# Fitting a minibinder around a phenylalanine

A phenylalanine juts from a helix of our target, a type VI secretion protein from Vibrio, offering a greasy ring amid several acidic side chains. Here we follow variants of a 93-residue minibinder that sits over it. Every structure and outcome is computed from predictions of the binding interface, and none is measured.

Target sequence: MEIRRLVSSISMALCSLGVTANPLSTQSDEQLFKNFALSSCIATYYKDSDVAKDAITAMQGYREFSELPLESFFEVSELLGTDDMSKYKSKNGNVIELAYCVDFSNSDGVNKLYIKAKSEL

Starting binder: MSAKEEAKKLFEQILADPEYKEELRAFVEQLASGKLTRRVLEAYLENPESKDPAVNFLAGQFRKFVLENFGVELSSEQARELLKLAYEYFIKQ

Predicted complex (target, then binder):
């Protein structure tokens, strides 16, 4: 196994490619953070699904293009699931996880975490 | 070579280079200094089969860090073993 500094240069080149080809590179830190929150929620409530696997991959991307501190993204995980899910039940009594996750990503709690994260730059 | 043996070999190579050692130390210390990140790190090391998205996100962040800074693409098992060695060396010591 060989350790090479050249991969750091490759990582910089991948960031450059992301700027030219990846729509995530044009999103604001606020948009990236809210989309991370949505993806984290989907990964939590749709576990063992293909969409949950995609959501975990999306979380990496939303973090990668963000300038916000790494700890702030873990704070989203701590906040997630503190709400009463009974408010999101259909007439059949089933929880509508997608409705919750969309609302969570736009929630006052997530916004406060974003403001805190931005203040720490 | 097993995941554990491969991780140990890589860890020894990292420790032998002062710049690589400092990069790995700094990453692990960043994780350990935050209350939430330290809890997630310890959960990852205790249960690599966790389906917690925060644990899986942390695992991905570490594998990306290793690829970017050391040029090595680790399996999930190799990454966990390397991070365990680093945590024990830099934090628990």
């Amino acid at each position: 196994m060989e350790i090479r500094r050249l991969v750091s240069s490759i990582s910089m080149a991948l960031c450059s490619l992301g700027v030219t080809a990846n729509p995530l590179s044009t999103q604001s830190d606020e948009q990236l953070f809210k989309n991370f929150a949505l993806s984290s929620c989907i990964a939590t409530y749709y576990k063992d699904s293909d969409v949950a696997k995609d959501a975990i991959t999306a979380m990496q991307g939303y973090r990668e293009f963000s300038e916000l501190p790494l700890e702030s993204f873990f704070e989203v995980s701590e906040l997630l699931g503190t709400d009463d899910m009974s408010k999101y039940k259909s007439k059949n009594g089933n929880v509508i996880e997608l409705a919750y996750c969309v609302d969570f990503s736009n929630s006052d709690g997530v916004n406060k975490l974003y403001i805190k994260a931005k203040s720490e730059l | 070579m097993s995941a554990k043996e491969e991780a140990k070999k890589l860890f020894e190579q990292i420790l032998a280079d002062p710049e690589y050692k400092e990069e790995l130390r700094a990453f692990v210390e960043q994780l350990a200094s935050g209350k939430l990140t330290r809890r997630v790190l310890e959960a990852y090391l205790e249960n690599p089969e966790s389906k917690d998205p925060a644990v899986n996100f942390l695992a991905g962040q570490f594998r990306k860090f290793v690829l970017e800074n050391f040029g090595v693409e680790l399996s999930s098992e190799q990454a966990r073993e390397l991070l365990k060695l680093a945590y024990e060396y830099f934090i628990k010591q």

The ring is target F74, and the binder meets it with helices 3 and 4. Each trial makes one edit to the running best, initially the starting design, and is compared with it.

## Around target F74

What happens with L36A? Binder L36, in helix 3, rests against target F74, E75 and E78.

Result: Computed binding goes down sharply, and the binder can no longer be placed reliably. Leucine's bulk may help seat helix 3 in this particular sequence, so the edit is dropped.

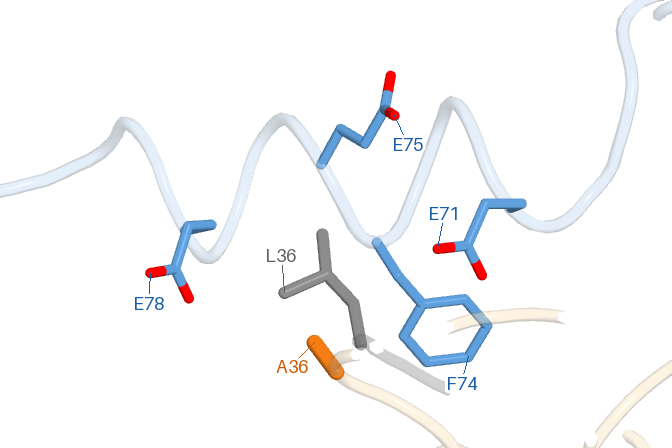
L36A overlaid on the earlier pose, with the old side chain gray, the new one orange, and target E71, F74, E75 and E78 blue. Dashes in these pictures mark polar contacts in a single prediction; the text follows the consensus of the predictions, so the two can differ.

How does F57W fare? From helix 4, binder F57 nestles among target F36, M59, Q60, R63, L70, F73 and F74, with a backbone hydrogen bond to Q60.

Result: Computed binding goes far down, leaving no trustworthy pose. The pocket is probably too snug for tryptophan's double ring. F57 stays.

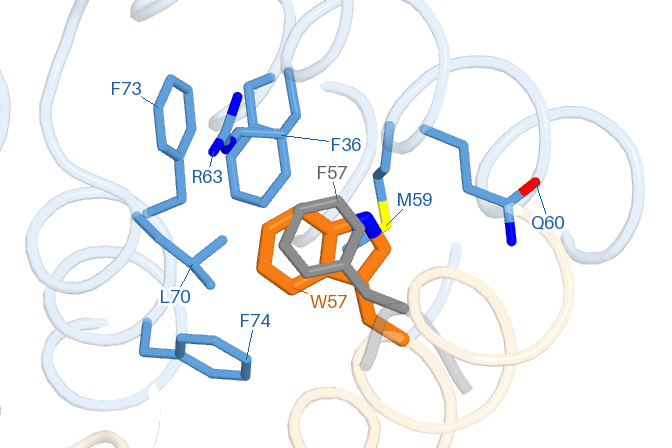
F57W among target F36, M59, Q60, R63, L70, F73 and F74.

What about P53A? Binder P53, early in helix 4, touches target A43 and T44.

Result: Down goes computed binding, by a wide margin, and the binder's position becomes uncertain. Proline's ring both supplies a nonpolar surface and restricts the backbone, and either role could matter. P53 stays.

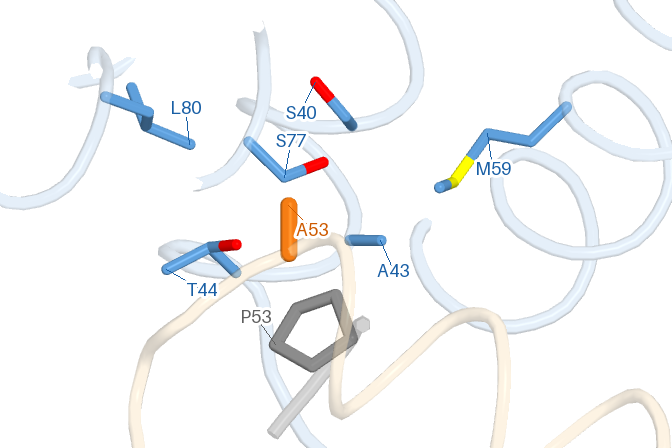
P53A near target S40, A43, T44 and M59.

## Along binder helices 2 and 4

What does E19Y do? Binder E19, in helix 2, lies against target R5 and forms a salt bridge with it.

Result: Computed binding goes down steeply, with no dependable pose to inspect. Either the lost charge or the bulky ring could be responsible. The edit is set aside.

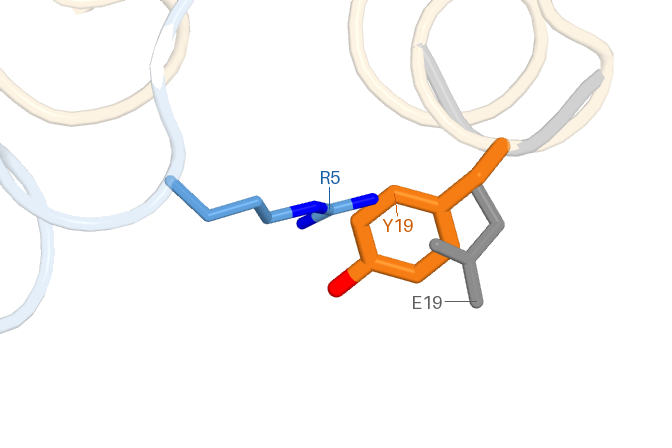
E19Y overlaid on the earlier pose, beside target R5.

How does L67M compare? Binder L67, in helix 4, has no consistent contact with the target.

Result: Computed binding holds about level. Methionine finds no lasting partner either, which likely explains why trading these hydrophobic residues matters little. L67 remains.

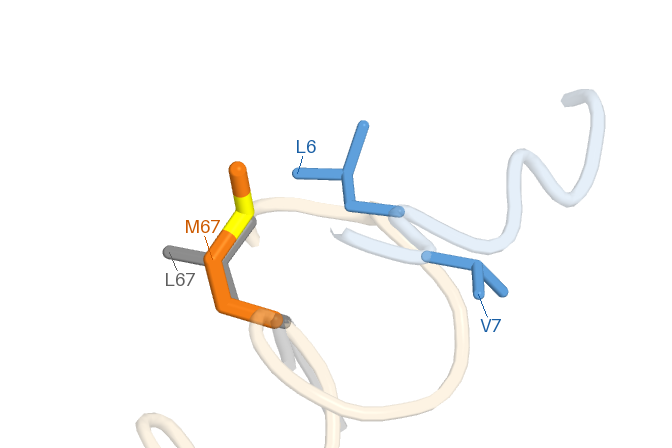
L67M with target L6 and V7.

What follows from L58V? Binder L58, also in helix 4, leans on target F74.

Result: Computed binding goes down a long way, and the complex has no convincing arrangement. Valine is shorter and branches next to the backbone, so it may fall short of the ring or suit the helix poorly. L58 stays.

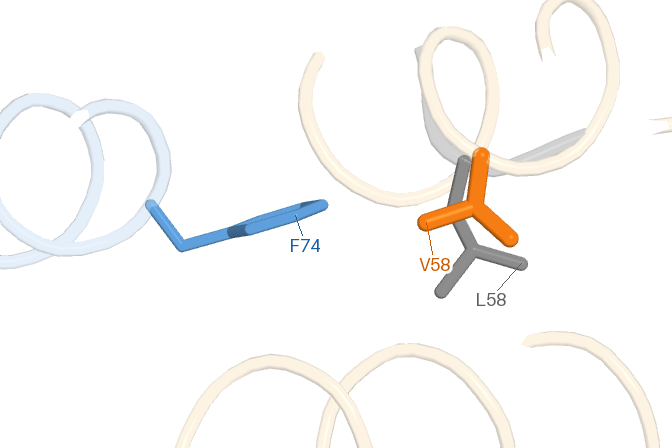
L58V beside target F74.

And Q30N? Binder Q30, in helix 2, only grazes target L70.

Result: Computed binding is essentially unchanged. The shorter asparagine makes no regular contact, suggesting that the glancing touch contributes little. Q30 remains.

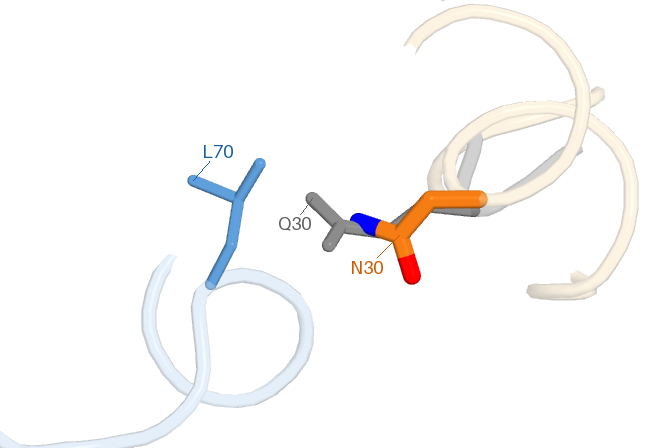
Q30N with target L70.

What happens with Q61A? Binder Q61, in helix 4, hydrogen-bonds to target Q60 and rests on L70.

Result: Computed binding goes down heavily, and no clear pose emerges. Alanine has neither glutamine's reach nor its amide, so it plausibly gives up both interactions. Q61 stays.

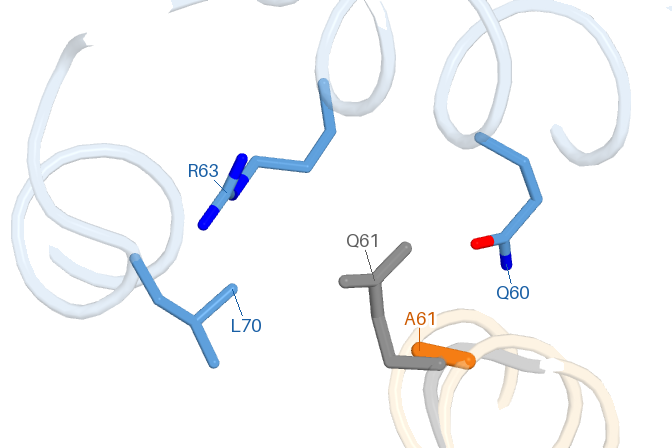
Q61A overlaid on the earlier pose, with target Q60, R63 and L70.

How does E19D fare? This edit shortens the binder glutamate that pairs with target R5 while keeping its charge.

Result: Computed binding stays about the same, although aspartate loses steady contact with R5. The salt bridge thus seems dispensable, and tyrosine's cost more likely comes from its ring. The starting design is still the running best.

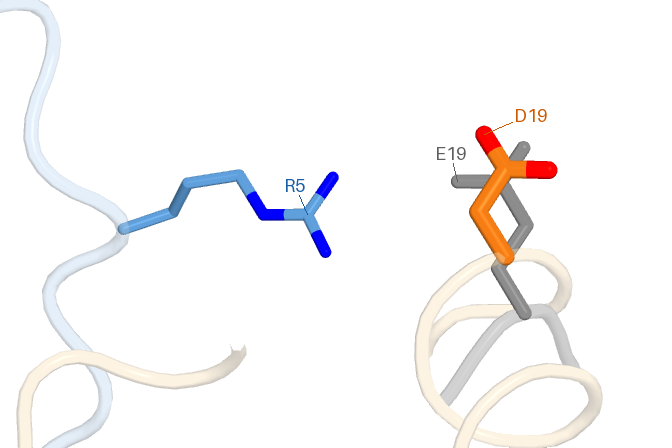
E19D with target R5.

## Target L70 and E71

What does T37S do? Binder T37, in helix 3, hydrogen-bonds to target E71 and presses against E71 and F74.

Result: Computed binding goes up sharply, and this variant becomes the running best. Serine keeps the hydrogen bond and the F74 contact, and adds a backbone hydrogen bond to E71. Shedding threonine's methyl group may let the start of the helix settle against that glutamate. Backbone NH groups are exposed in a helix's first turn, making it a natural partner for an acid.

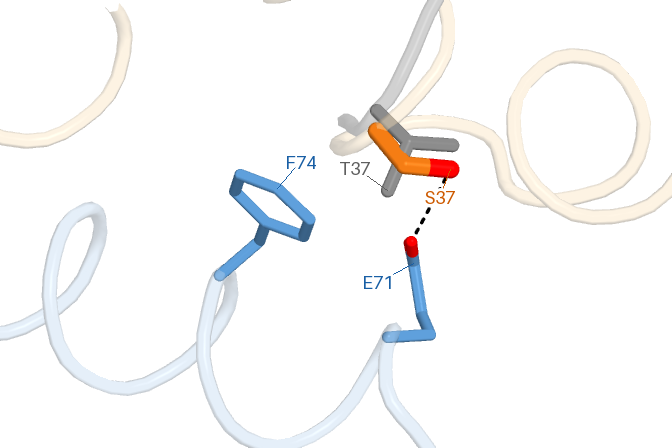
T37S beside target E71 and F74.

What about Q30E? In the running best, now carrying S37, binder Q30 lies against target L70.

Result: Computed binding hardly moves. Glutamate only brushes target R63 and L70, so its charge seems to find no firm partner. Elsewhere, binder E23 gains a salt bridge to target R5, while binder K64 loses its packing against target E64. The edit is not kept.

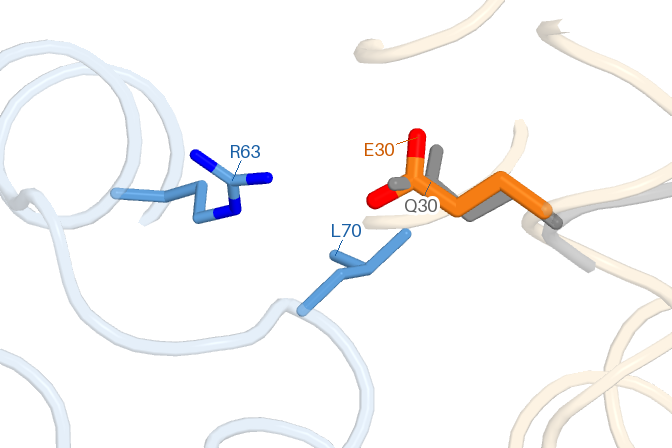
Q30E with target R63 and L70.

## The pocket and its rim

How does F57N compare? Binder F57 here contacts target F36, M59, Q60, R63, L70 and F74, and has its backbone hydrogen bond to Q60.

Result: Computed binding goes far down. The binder adopts a different pose, in which asparagine touches target I56. A small polar amide is probably a poor substitute for a ring in this largely hydrophobic pocket. F57 stays.

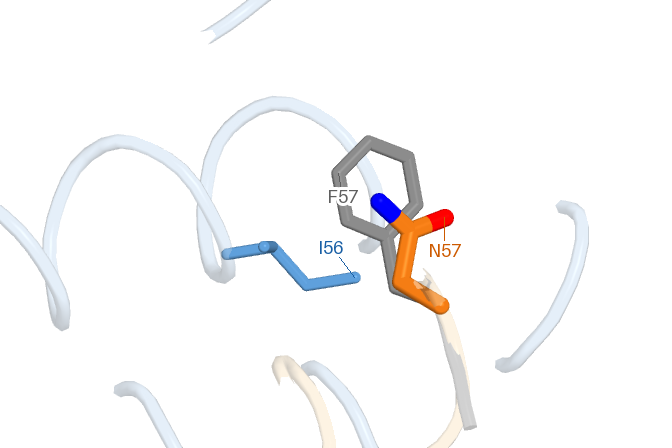
F57N with the binders superimposed, near target I56.

What follows from S37M? Binder S37 holds target E71 through side-chain and backbone hydrogen bonds and touches F74.

Result: The edit sends computed binding steeply down. The pose shifts, and methionine has no stable target contact. Backbone hydrogen bonds from binder K35 to target E71 and binder F57 to target Q60 disappear, as does binder N56's contact with target I56. A long side chain without a hydroxyl apparently cannot sit where serine does. S37 stays.

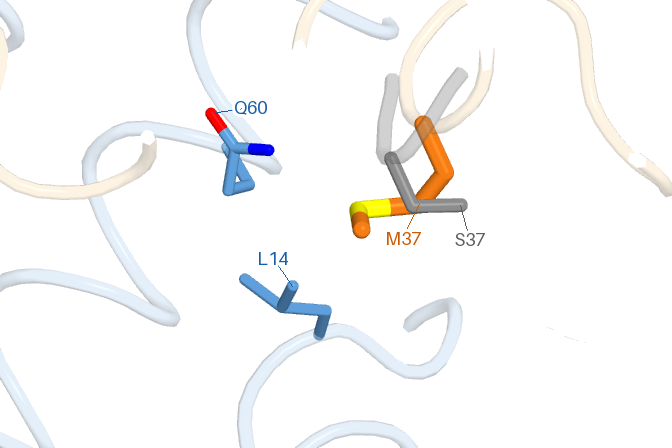
S37M with the binders superimposed, showing target L14 and Q60.

And Q61W? In the running best, binder Q61 makes side-chain and backbone hydrogen bonds to target Q60.

Result: Computed binding goes down by a large margin. Tryptophan lies against target R63, L70 and F74, but the binder loses R39's salt bridge to target E78, P53's contact with target T44 and F57's backbone hydrogen bond to target Q60. Together with Q61A, this suggests that glutamine's polar link matters more than added bulk. Q61 stays.

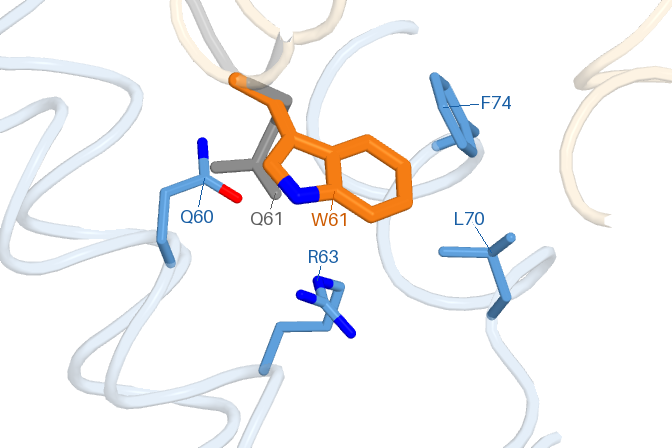
Q61W with the binders superimposed, near target Q60, R63, L70 and F74.

## The start of binder helix 3

What does L36A do with serine next door? Binder L36 now touches target E71, F74, E75 and E78 and makes a backbone hydrogen bond to E71.

Result: Computed binding goes up, and A36 joins S37 in the running best. Alanine keeps the backbone bond and still touches F74, E75 and E78, while binder L31 gains contact with target F74. The same edit is very costly beside T37, so its effect depends on its neighbour. Perhaps once serine secures the helix, leucine's bulk is unnecessary and a smaller residue allows a closer fit.

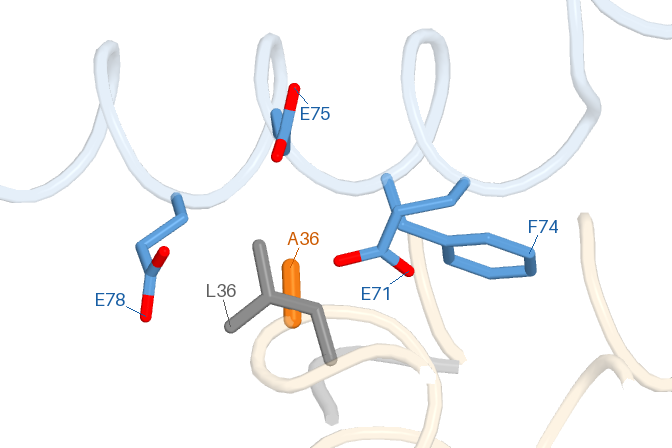
L36A beside target E71, F74, E75 and E78.

How does G34R fare? Binder G34, in the loop before helix 3, makes only faint contact with target E71.

Result: Computed binding goes down sharply, and the binder's placement is unresolved. Glycine permits backbone angles that other residues resist, so arginine may distort the turn despite the acids nearby. G34 stays.

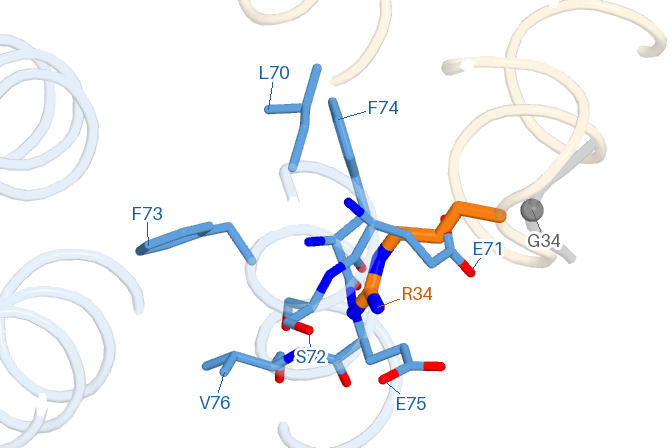
G34R overlaid on the earlier pose, with target L70 through V76.

## Target L70 and the adjoining pocket

What happens with Q30E alongside A36 and S37? Binder Q30 still rests on target L70.

Result: Computed binding is about level. Glutamate keeps the L70 contact, probably through the short carbon chain it shares with glutamine. Q30 remains.

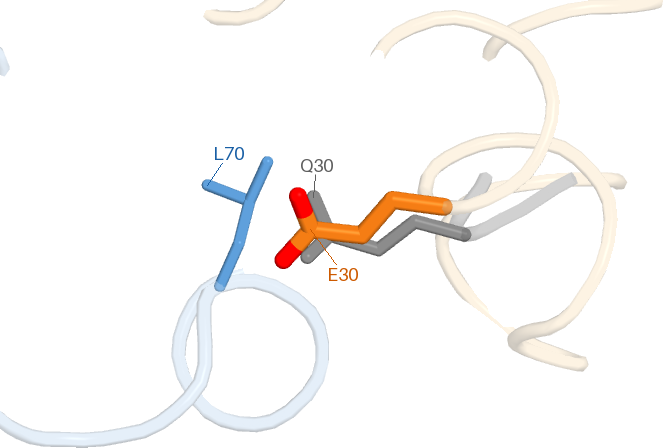
Q30E beside target L70.

What about F57L? Binder F57 sits among target F36, M59, Q60, R63, L70, F73 and F74, with its backbone hydrogen bond to Q60.

Result: Computed binding goes down. Leucine keeps that bond and much of the pocket but misses L70 and F73. Binder Q30, L31 and P53 also lose contact with target L70, F74 and T44, respectively. A new salt bridge from binder E23 to target R5 and a backbone hydrogen bond from binder N56 to target Q60 do not compensate. Leucine seems to suit the pocket's chemistry without filling it, and F57 stays.

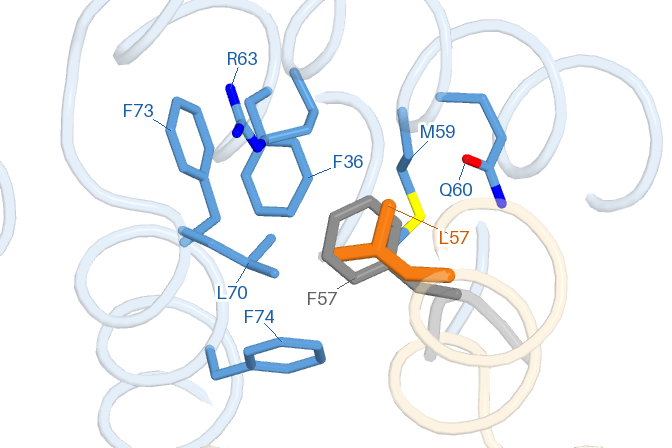
F57L among target F36, M59, Q60, R63, L70, F73 and F74.

## The whole interface

The best design overall carries T37S and L36A. Its computed binding is far above that of the start, and its interface is predicted with confidence.

Final binder: MSAKEEAKKLFEQILADPEYKEELRAFVEQLASGKASRRVLEAYLENPESKDPAVNFLAGQFRKFVLENFGVELSSEQARELLKLAYEYFIKQ

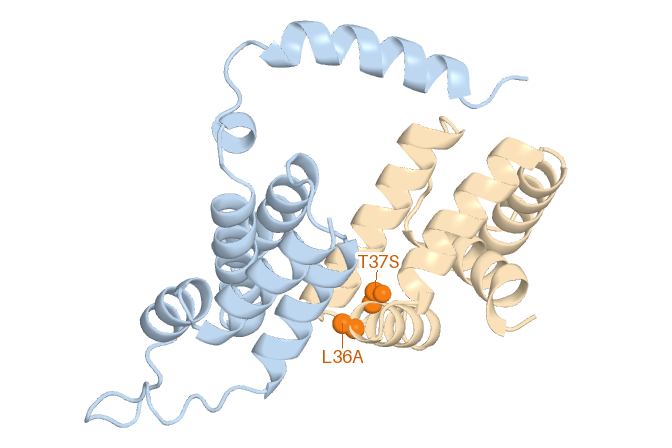
The final complex, with the target pale blue, the binder pale orange and the side chains changed by L36A and T37S as orange spheres.

The predictions favor a binder that surrounds target F74 with closely fitted side chains. On binder helix 4, that means phenylalanine at 57 for the pocket, leucine at 58 against the ring, proline at 53 against target A43 and T44, and glutamine at 61 to hydrogen-bond with target Q60.

On binder helix 3, they favor a small hydroxyl side chain, serine, at 37, where it and the nearby backbone engage target E71. Alanine is preferred at 36 when that serine is present. Salt bridges flank this core, including binder R39 with target E78, though no trial tests that pair directly.

Binder positions 19, 30 and 67 tolerate conservative edits without predicted gain. The predictions argue against tryptophan at 57 or 61, smaller side chains at 53, 57, 58 or 61, methionine at 37, tyrosine at 19, and arginine in place of the loop glycine at 34.